The target is the S subunit of a bacterial type I restriction-modification system.

Target sequence: MDAFGIRVRYFRKSLKLSQDELAEKSDLHRTYIGAVERGERNISLMNIFRLADALQVTAKDLFDNPIENGENTK

Starting antibody Fv, heavy and light chains: VH: QVQLVQSGAEVKKPGASVKVSCKAFGYTFINHAIHWVRQAPGQGLEWVGWITIKYNITKYAQKFQGRVTMTRDTSISTAYMELSRLRSDDTAVYYCARNMLTLEATGIDVWGQGTMVTVSS VL: DIQMTQSPSSVSASVGDRVTIACRASQDIENYLNWYQQRPGKAPQLLIYAASTLYSGVPSRFSGSGSGTDFTLTINSLQPEDFATYYCQQDFSSTVTFGGGTKLEIK

Here is the predicted structure of the unmutated complex.
């Protein structure tokens, strides 16, 4: 779950969204977003899809390394 | 090798607009957002906004909302910032700069040389 | 917006000195604090990101510390090329803000 939270934060920052803005787009609470990103909370399947949609990625993208492997995200 | 090259200095009258270009070299342009940051003479750095090149999404600092437009042309690896309704306090050096985003960090790692924009009557 | 307060606004020092520069955020920004060096007439350059990680090519005499709201940039054994202005910057929120800068001058 730490790796998932890191990817959520990565994609959120790539869109220049605050945690509040991601919470609004995903219909989740900001404190939940913060906890997920820090790996302090397990996430349900439903909420994985809410986050993926809000971040304009697939659920798969949240579990894989970004396609921009260091070179692309440097 | 990685560098951002900006268009030349501009002198404008109040009420005009200016469009500054920023051409990227040495990296895959769509993989990094571009920030625009300005610096008035003798003053500190002020963030104007950014544009994601891949997604064409912009975010502007509140004080510039409604006066600034950031665009890009991926065919020539060039980003643009246009600032309208210029006033004398818009006189500054305008930098474009490349966003660095990793899984664990952010930063602004490569800066253009700056473009002086002077607004005077 | 998150306010970034730097102190001091300027400092005079000699080659070989140890200098510290402080930066305070108006709210918790975790470790999303970066440091930049700007030499006179030049664009800023990234020195430190994630509060304490040196950017590639930055000499080890530079170090950063802190988390949350209080951060410090330290330059050990000051060199002639270090006389510049230093800025902290947060990228925790969706907007970027910089500190007011600290000008490091030769004594």
């Amino acid at each position: 779950m730490d790796a998932f939270g890191i990817r959520v934060r990565y994609f959120r920052k790539s869109l220049k969204l605050s945690q509040d803005e991601l919470a609004e787009k995903s219909d989740l609470h900001r404190t939940y977003i913060g906890a997920v990103e820090r790996g302090e909370r397990n996430i349900s399947l439903m909420n994985i899809f809410r986050l993926a949609d809000a971040l304009q990625v697939t659920a798969k993208d949240l579990f894989d390394n970004p396609i921009e492997n260091g070179e692309n995200t440097k | 090798q990685v560098q951002l090259v900006q268009s030349g200095a501009e002198v404008k009258k109040p009420g005009a607009s200016v469009k500054v270009s920023c051409k990227a070299f040495g990296y895959t342009f769509i993989n990094h957002a571009i920030h625009w940051v300005r610096q008035a003479p003798g003053q500190g750095l002020e963030w104007v906004g950014w544009i994601t090149i891949k997604y064409n999404i912009t975010k502007y600092a509140q004080k510039f909302q409604g006066r600034v437009t950031m665009t890009r042309d991926t065919s020539i690896s060039t980003a643009y910032m246009e600032l309208s309704r210029l006033r004398s306090d818009d006189t500054a050096v305008y930098y474009c700069a490349r966003n660095m985003l990793t899984l664990e960090a952010t930063g602004i790692d490569v800066w253009g040389q700056g473009t002086m924009v002077t607004v005077s009557s | 917006d998150i306010q970034m307060t730097q102190s001091p606004s300027s400092v005079s020092a000699s080659v070989g000195d140890r200098v510290t520069i402080a930066c305070r955020a108006s709210q918790d920004i975790e470790n999303y604090l970066n440091w930049y060096q700007q030499r006179p007439g030049k664009a800023p350059q990234l020195l430190i990101y994630a509060a304490s990680t040196l950017y590639s090519g930055v000499p080890s005499r530079f170090s950063g510390s802190g988390s949350g709201t209080d951060f410090t940039l330290t330059i050990n054994s000051l060199q002639p090329e270090d006389f510049a202005t230093y800025y902290c910057q947060q990228d925790f929120s969706s907007t970027v803000t910089f500190g007011g800068g600290t000008k490091l001058e030769i004594k």

All structures and binding outcomes here are computer predictions, not measurements.

## Mutant 1: light D91Q

Light D91 (numbering each chain sequentially) sits in CDR-L3, where it makes a salt bridge with target K16 and a backbone hydrogen bond to target K13. Swapping it for glutamine brings a large predicted loss, so the starting design remains the incumbent. The mutant cannot be placed reliably on the target. Removing a negative charge beside two lysines is a plausible cause.

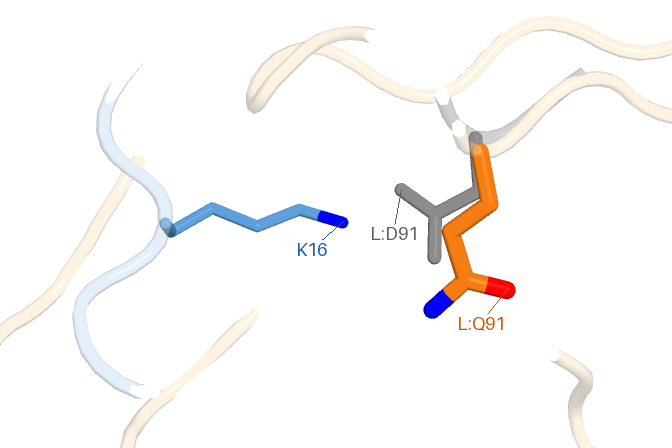
Light D91Q overlaid on the incumbent's pose near target K16, with the old side chain gray, the new one orange and the target blue. Only one of the repeated predictions is pictured each time, with dashes for its possible hydrogen bonds; some don't hold up in repeat predictions, and the text doesn't count them.

## Mutant 2: heavy D109E

This swap lengthens an acidic CDR-H3 side chain that has no consistent contact with the target. The mutant is predicted to bind far more weakly, and its position is uncertain. The contacts do not explain this, though the aspartate may help shape the loop.

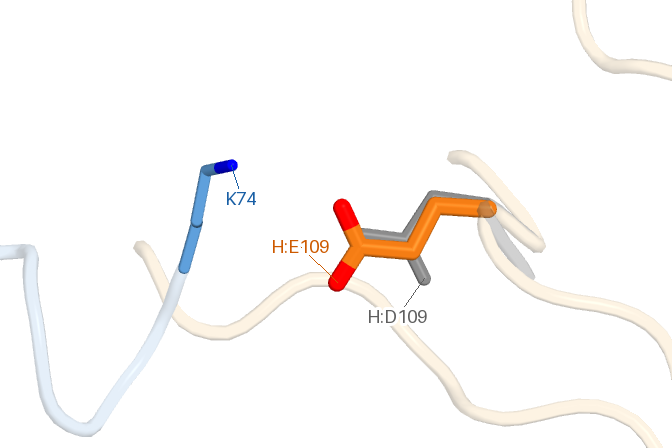
Heavy D109E overlaid on the incumbent's pose, with target K74.

## Mutant 3: heavy L101N

In CDR-H3, heavy L101 rests against target Y10, K13 and S14. Asparagine in its place gives a large predicted loss, with no dependable binding geometry. The two side chains are similar in size, which suggests that leucine's nonpolar surface is what suits the tyrosine ring and the lysine's hydrocarbon stem.

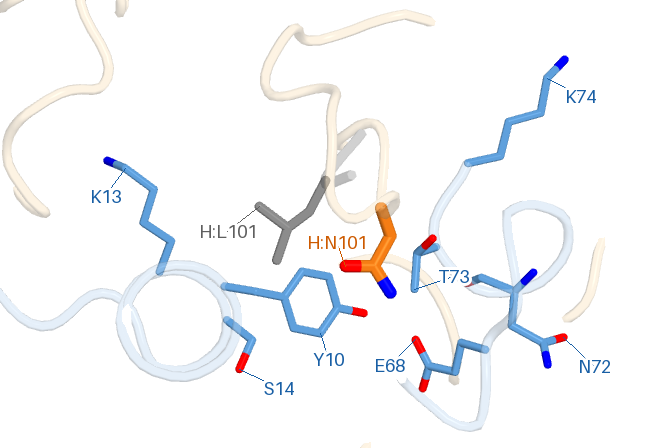
Heavy L101N overlaid on the incumbent's pose, among target residues including Y10, K13 and S14.

## Mutant 4: light E30D

Light E30, in CDR-L1, forms a salt bridge with target R9. Aspartate keeps the charge on a side chain one carbon shorter. The result is a predicted loss, and the complex has no clear arrangement. Reach probably matters here as well as charge.

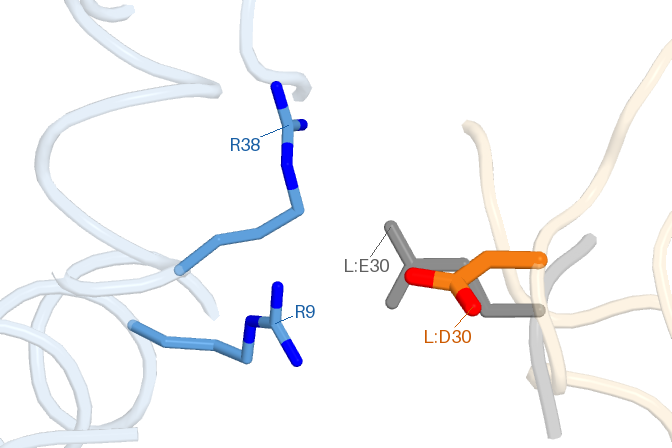
Light E30D with target R9 and R38.

## Mutant 5: light E30G

The same glutamate, the partner of target R9, now becomes glycine. Predicted binding is far weaker than the incumbent's, again without a trustworthy placement. Glycine offers neither charge nor reach and may loosen the loop, which could explain why it costs more than aspartate.

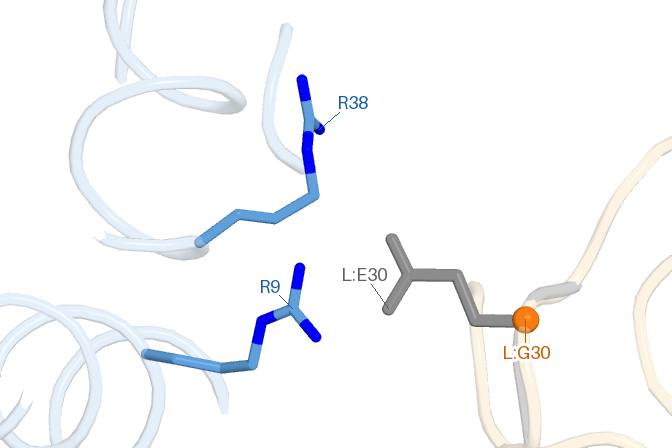
Light E30G overlaid on the incumbent's pose, with target R9 and R38.

## Mutant 6: heavy K59R/light D91G

Heavy K59, in CDR-H2, lies against target K16 and pairs with target E21, while light D91 engages target K13 and K16. Changing them to arginine and glycine produces a large predicted loss. No reliable structure shows the new contacts. Losing the acid at light 91 is a reasonable suspect given mutant 1, but the two effects cannot be separated.

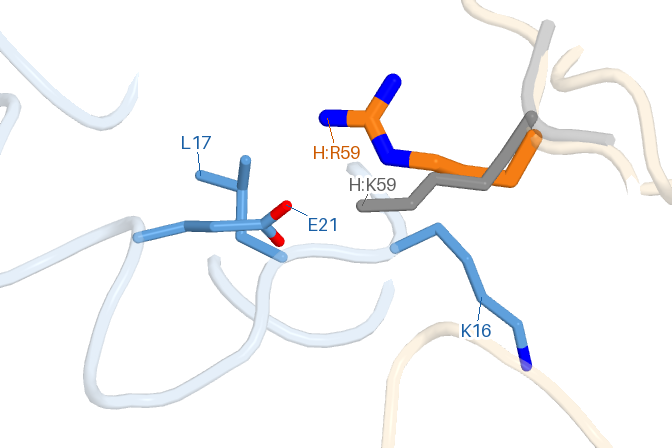
Heavy K59R overlaid on the incumbent's pose, with target K16, L17 and E21.

## Mutant 7: heavy T52S

Heavy T52, in CDR-H2, only grazes target S14. Serine keeps its hydroxyl and drops its methyl group. This mutant is predicted to bind more tightly and becomes the incumbent.

The serine makes the same faint contact, so the interface offers no obvious explanation. An unbranched side chain may let the loop settle more comfortably.

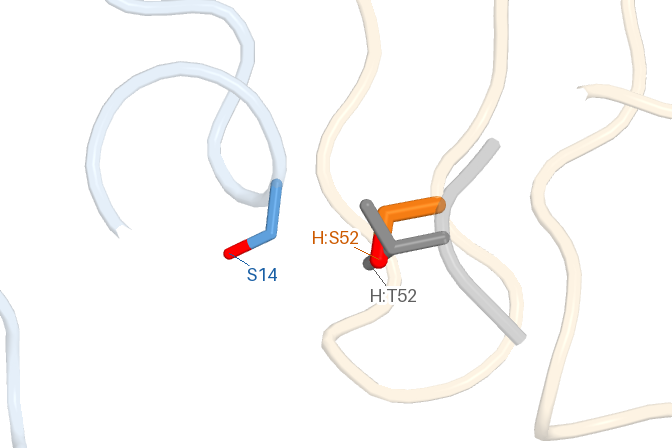
Heavy T52S beside target S14.

## Mutant 8: heavy E104R/light Y32E

Heavy E104, in CDR-H3, has no lasting target partner, and light Y32, in CDR-L1, leans on target R9 and K13. Making the first basic and the second acidic yields a predicted gain. Both swaps join heavy T52S in the incumbent.

Heavy R104 forms a salt bridge with target E68, and light E32 forms salt bridges with target R9 and K13, although light F92 loses its backbone hydrogen bond to that lysine. Better charge matching is the likely reason, but neither swap can be credited alone.

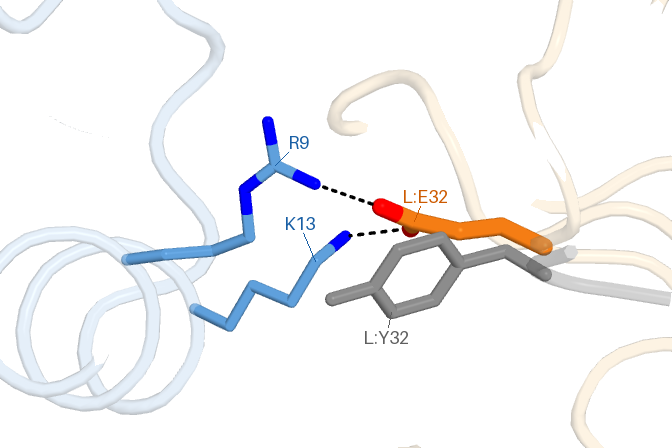
Light Y32E with target R9 and K13.

## Mutant 9: heavy S52Q

The serine that brushes target S14 becomes a longer glutamine. Predicted binding is essentially unchanged, and the incumbent keeps serine.

Heavy Q52 hydrogen bonds to the backbone of target S14, and heavy N31 and L101 pick up contacts with target E71. Meanwhile, heavy Y55 loses touch with target L15. These changes may cancel out, a reminder that an added hydrogen bond need not improve a design.

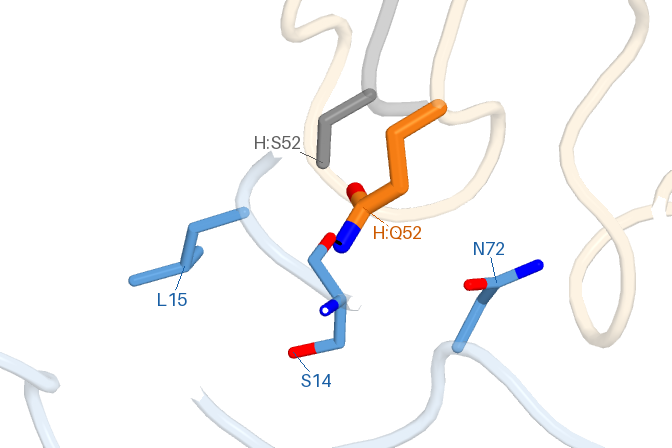
Heavy S52Q with target S14, L15 and N72.

## Mutant 10: heavy S52T/L101V

Heavy S52, at the edge of target S14, returns to threonine. Valine replaces heavy L101, which contacts target Y10, K13 and S14 and, in this incumbent, makes a backbone hydrogen bond to target N72. Together they cause a large predicted loss.

The antibody shifts on the target. Heavy V101 keeps target Y10 and K13 but loses S14 and N72, while heavy T52 and T106 meet target K16 and K13, respectively. Heavy W50 comes away from target L15, and heavy K59 from target K16. Valine may be too short for its site, but this mutant also undoes a favorable swap, so both could contribute.

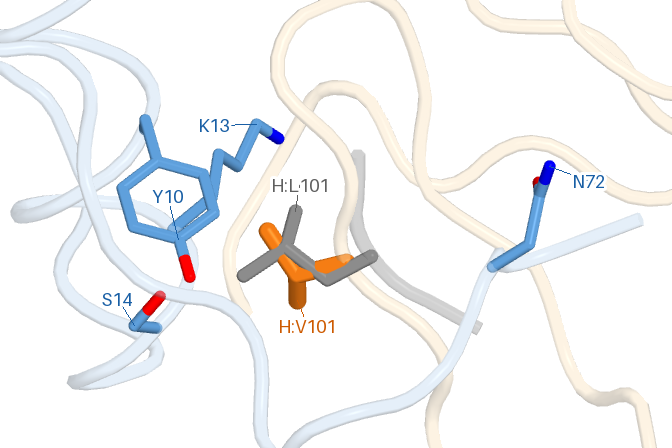
Heavy L101V with target Y10, K13, S14 and N72.

## Mutant 11: heavy S52Y/K59W

Two aromatic residues enter CDR-H2. They replace heavy S52, which skims target S14, and heavy K59, which pairs with target E21, lies along target K16 and hydrogen bonds to its backbone. The mutant is predicted to bind far more weakly, and no convincing complex emerges. Crowding, loss of the salt bridge or both could be responsible.

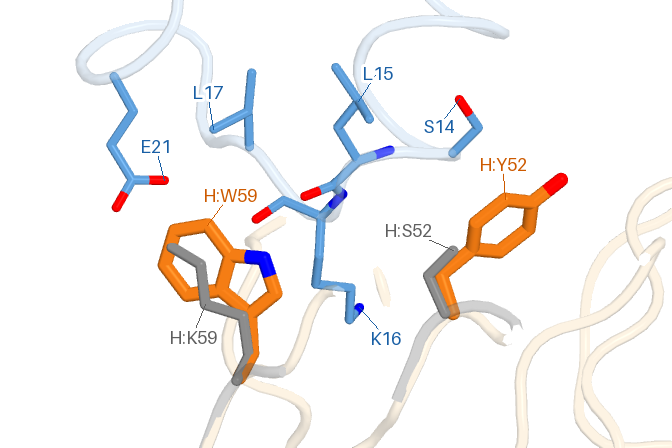
Heavy S52Y/K59W overlaid on the incumbent's pose, with target S14, L15, K16, L17 and E21.

## Mutant 12: heavy Y55R

Heavy Y55, in CDR-H2, sits against target L15. Swapping it for arginine leaves predicted binding about level, so the tyrosine stays. Arginine preserves the leucine contact and adds a hydrogen bond to target Q56. Its hydrocarbon stem can apparently stand in for the ring, with no clear net benefit from the extra bond.

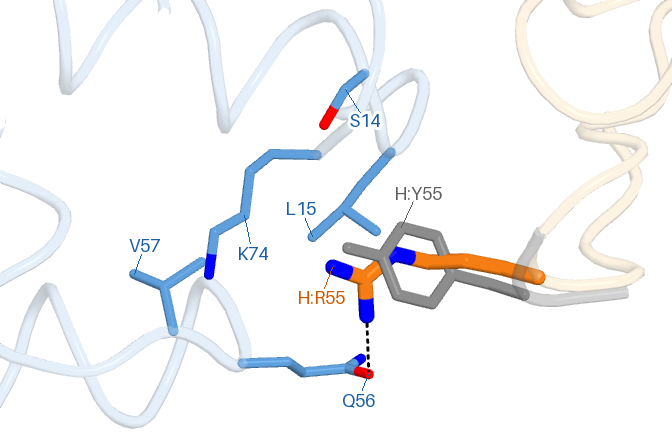
Heavy Y55R among target residues including L15 and Q56.

## Mutant 13: light D91E

Glutamate lengthens light D91, which still has its salt bridge to target K16 and its backbone hydrogen bond to target K13. The prediction hardly moves, and the incumbent stands.

Light E91 keeps the backbone bond but not the salt bridge, and heavy H32 gains a contact with target E71. Set beside the glutamine in mutant 1, albeit in a different background, this suggests that negative charge here matters more than one particular pairing.

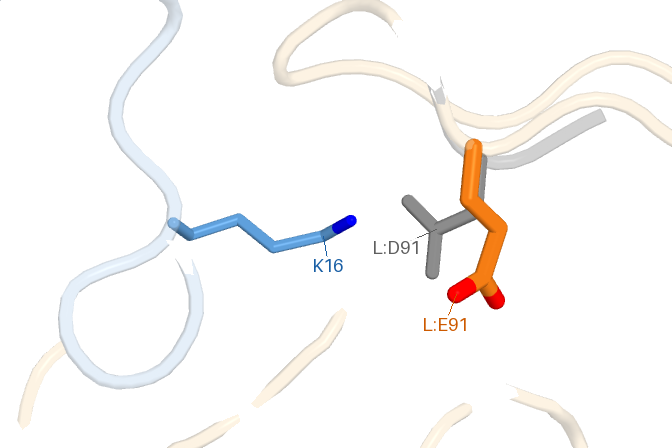
Light D91E with target K16.

## Mutant 14: heavy N31G/L101N

Heavy N31, in CDR-H1, has no stable target contact and becomes glycine. Heavy L101, which touches target Y10, K13, S14 and N72, becomes asparagine. The pair gives a predicted loss.

Heavy G31 lightly meets target N69, G70 and E71. Heavy N101 stays against target Y10 and hydrogen bonds to the backbones of Y10 and G70, but gives up leucine's other contacts. Heavy H32 and T106 also reach target N69 and K13, respectively. As in mutant 3, a polar side chain seems a poor substitute for leucine, though the glycine's share is unknown.

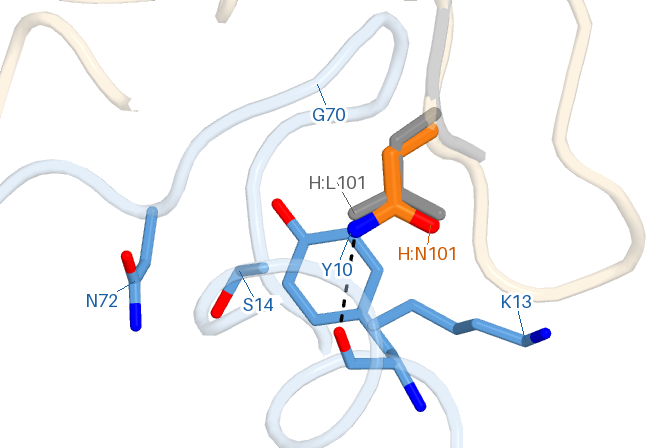
Heavy L101N with target Y10, K13, S14, G70 and N72.

## Mutant 15: light V96D

Light V96, in CDR-L3, makes only glancing contact with target K16. With aspartate there, the antibody is predicted to bind more tightly, and the swap is carried forward.

Light D96 forms a salt bridge with target K16, which now also rests against heavy W47 in the framework. Light D91 gives up its own bridge to that lysine, and light S94 leaves target L17 and S18. Replacing a nonpolar neighbor of the lysine with an acid appears to outweigh those losses.

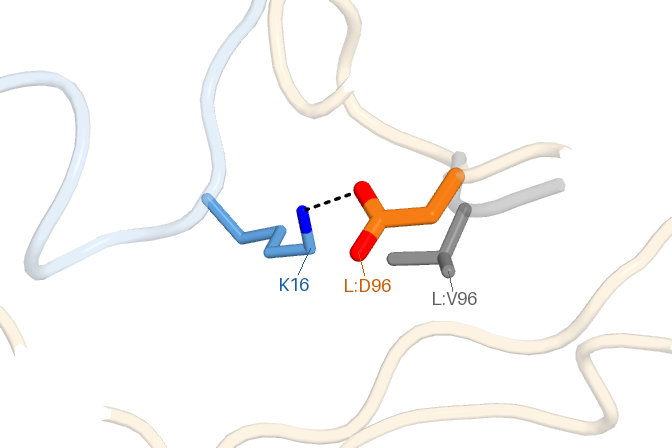
Light V96D with target K16.

## What this target wants

The best design of the series carries heavy T52S/E104R and light Y32E/V96D. It is predicted to bind far more tightly than the start, and its interface is modelled with confidence.

Final sequence: VH: QVQLVQSGAEVKKPGASVKVSCKAFGYTFINHAIHWVRQAPGQGLEWVGWISIKYNITKYAQKFQGRVTMTRDTSISTAYMELSRLRSDDTAVYYCARNMLTLRATGIDVWGQGTMVTVSS VL: DIQMTQSPSSVSASVGDRVTIACRASQDIENELNWYQQRPGKAPQLLIYAASTLYSGVPSRFSGSGSGTDFTLTINSLQPEDFATYYCQQDFSSTDTFGGGTKLEIK

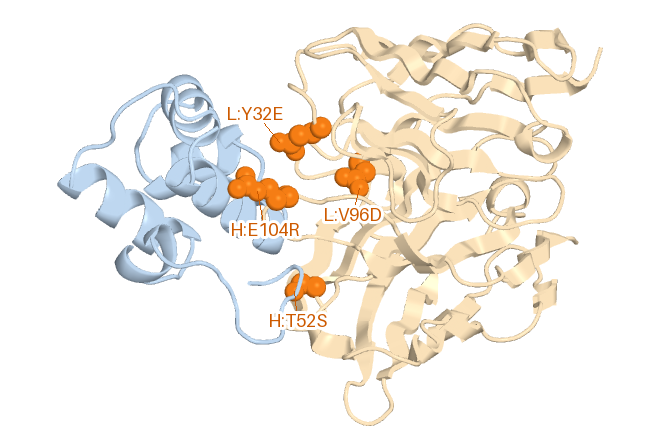
The final complex, with the target pale blue, the antibody pale orange and side chains that differ from the start as orange spheres.

The predictions favor acidic light-chain residues facing the target's basic patch. In the final model, light E30 pairs with target R9 and R38, light E32 with target R9 and K13, and light D91 with target K13, all on target helices. Light D96 meets target K16 in the adjoining loop. Light 30 does best with glutamate's reach, while light 91 accepts either acid.

The heavy chain supplies most of the nonpolar contact. Heavy L101 covers target Y10, K13 and S14, and leucine is the best residue tried there. Heavy L103 lies against target I6, R7, Y10 and P66, and heavy W47 and W50 flank target K16, though none of these three is varied. Heavy K59 adds a positive partner for target E21. Heavy 55 can meet target L15 with tyrosine or arginine, and heavy 52 does about equally well with serine or glutamine. The salt bridge from heavy R104 does not persist in the final model, so its value is uncertain.

The predictions argue against removing the acids at light 30 and 91, making heavy 101 polar, or putting bulky aromatics at heavy 52 and 59 together. They also favor leaving heavy D109 alone, since even a conservative swap without a steady target contact can bring a large predicted loss.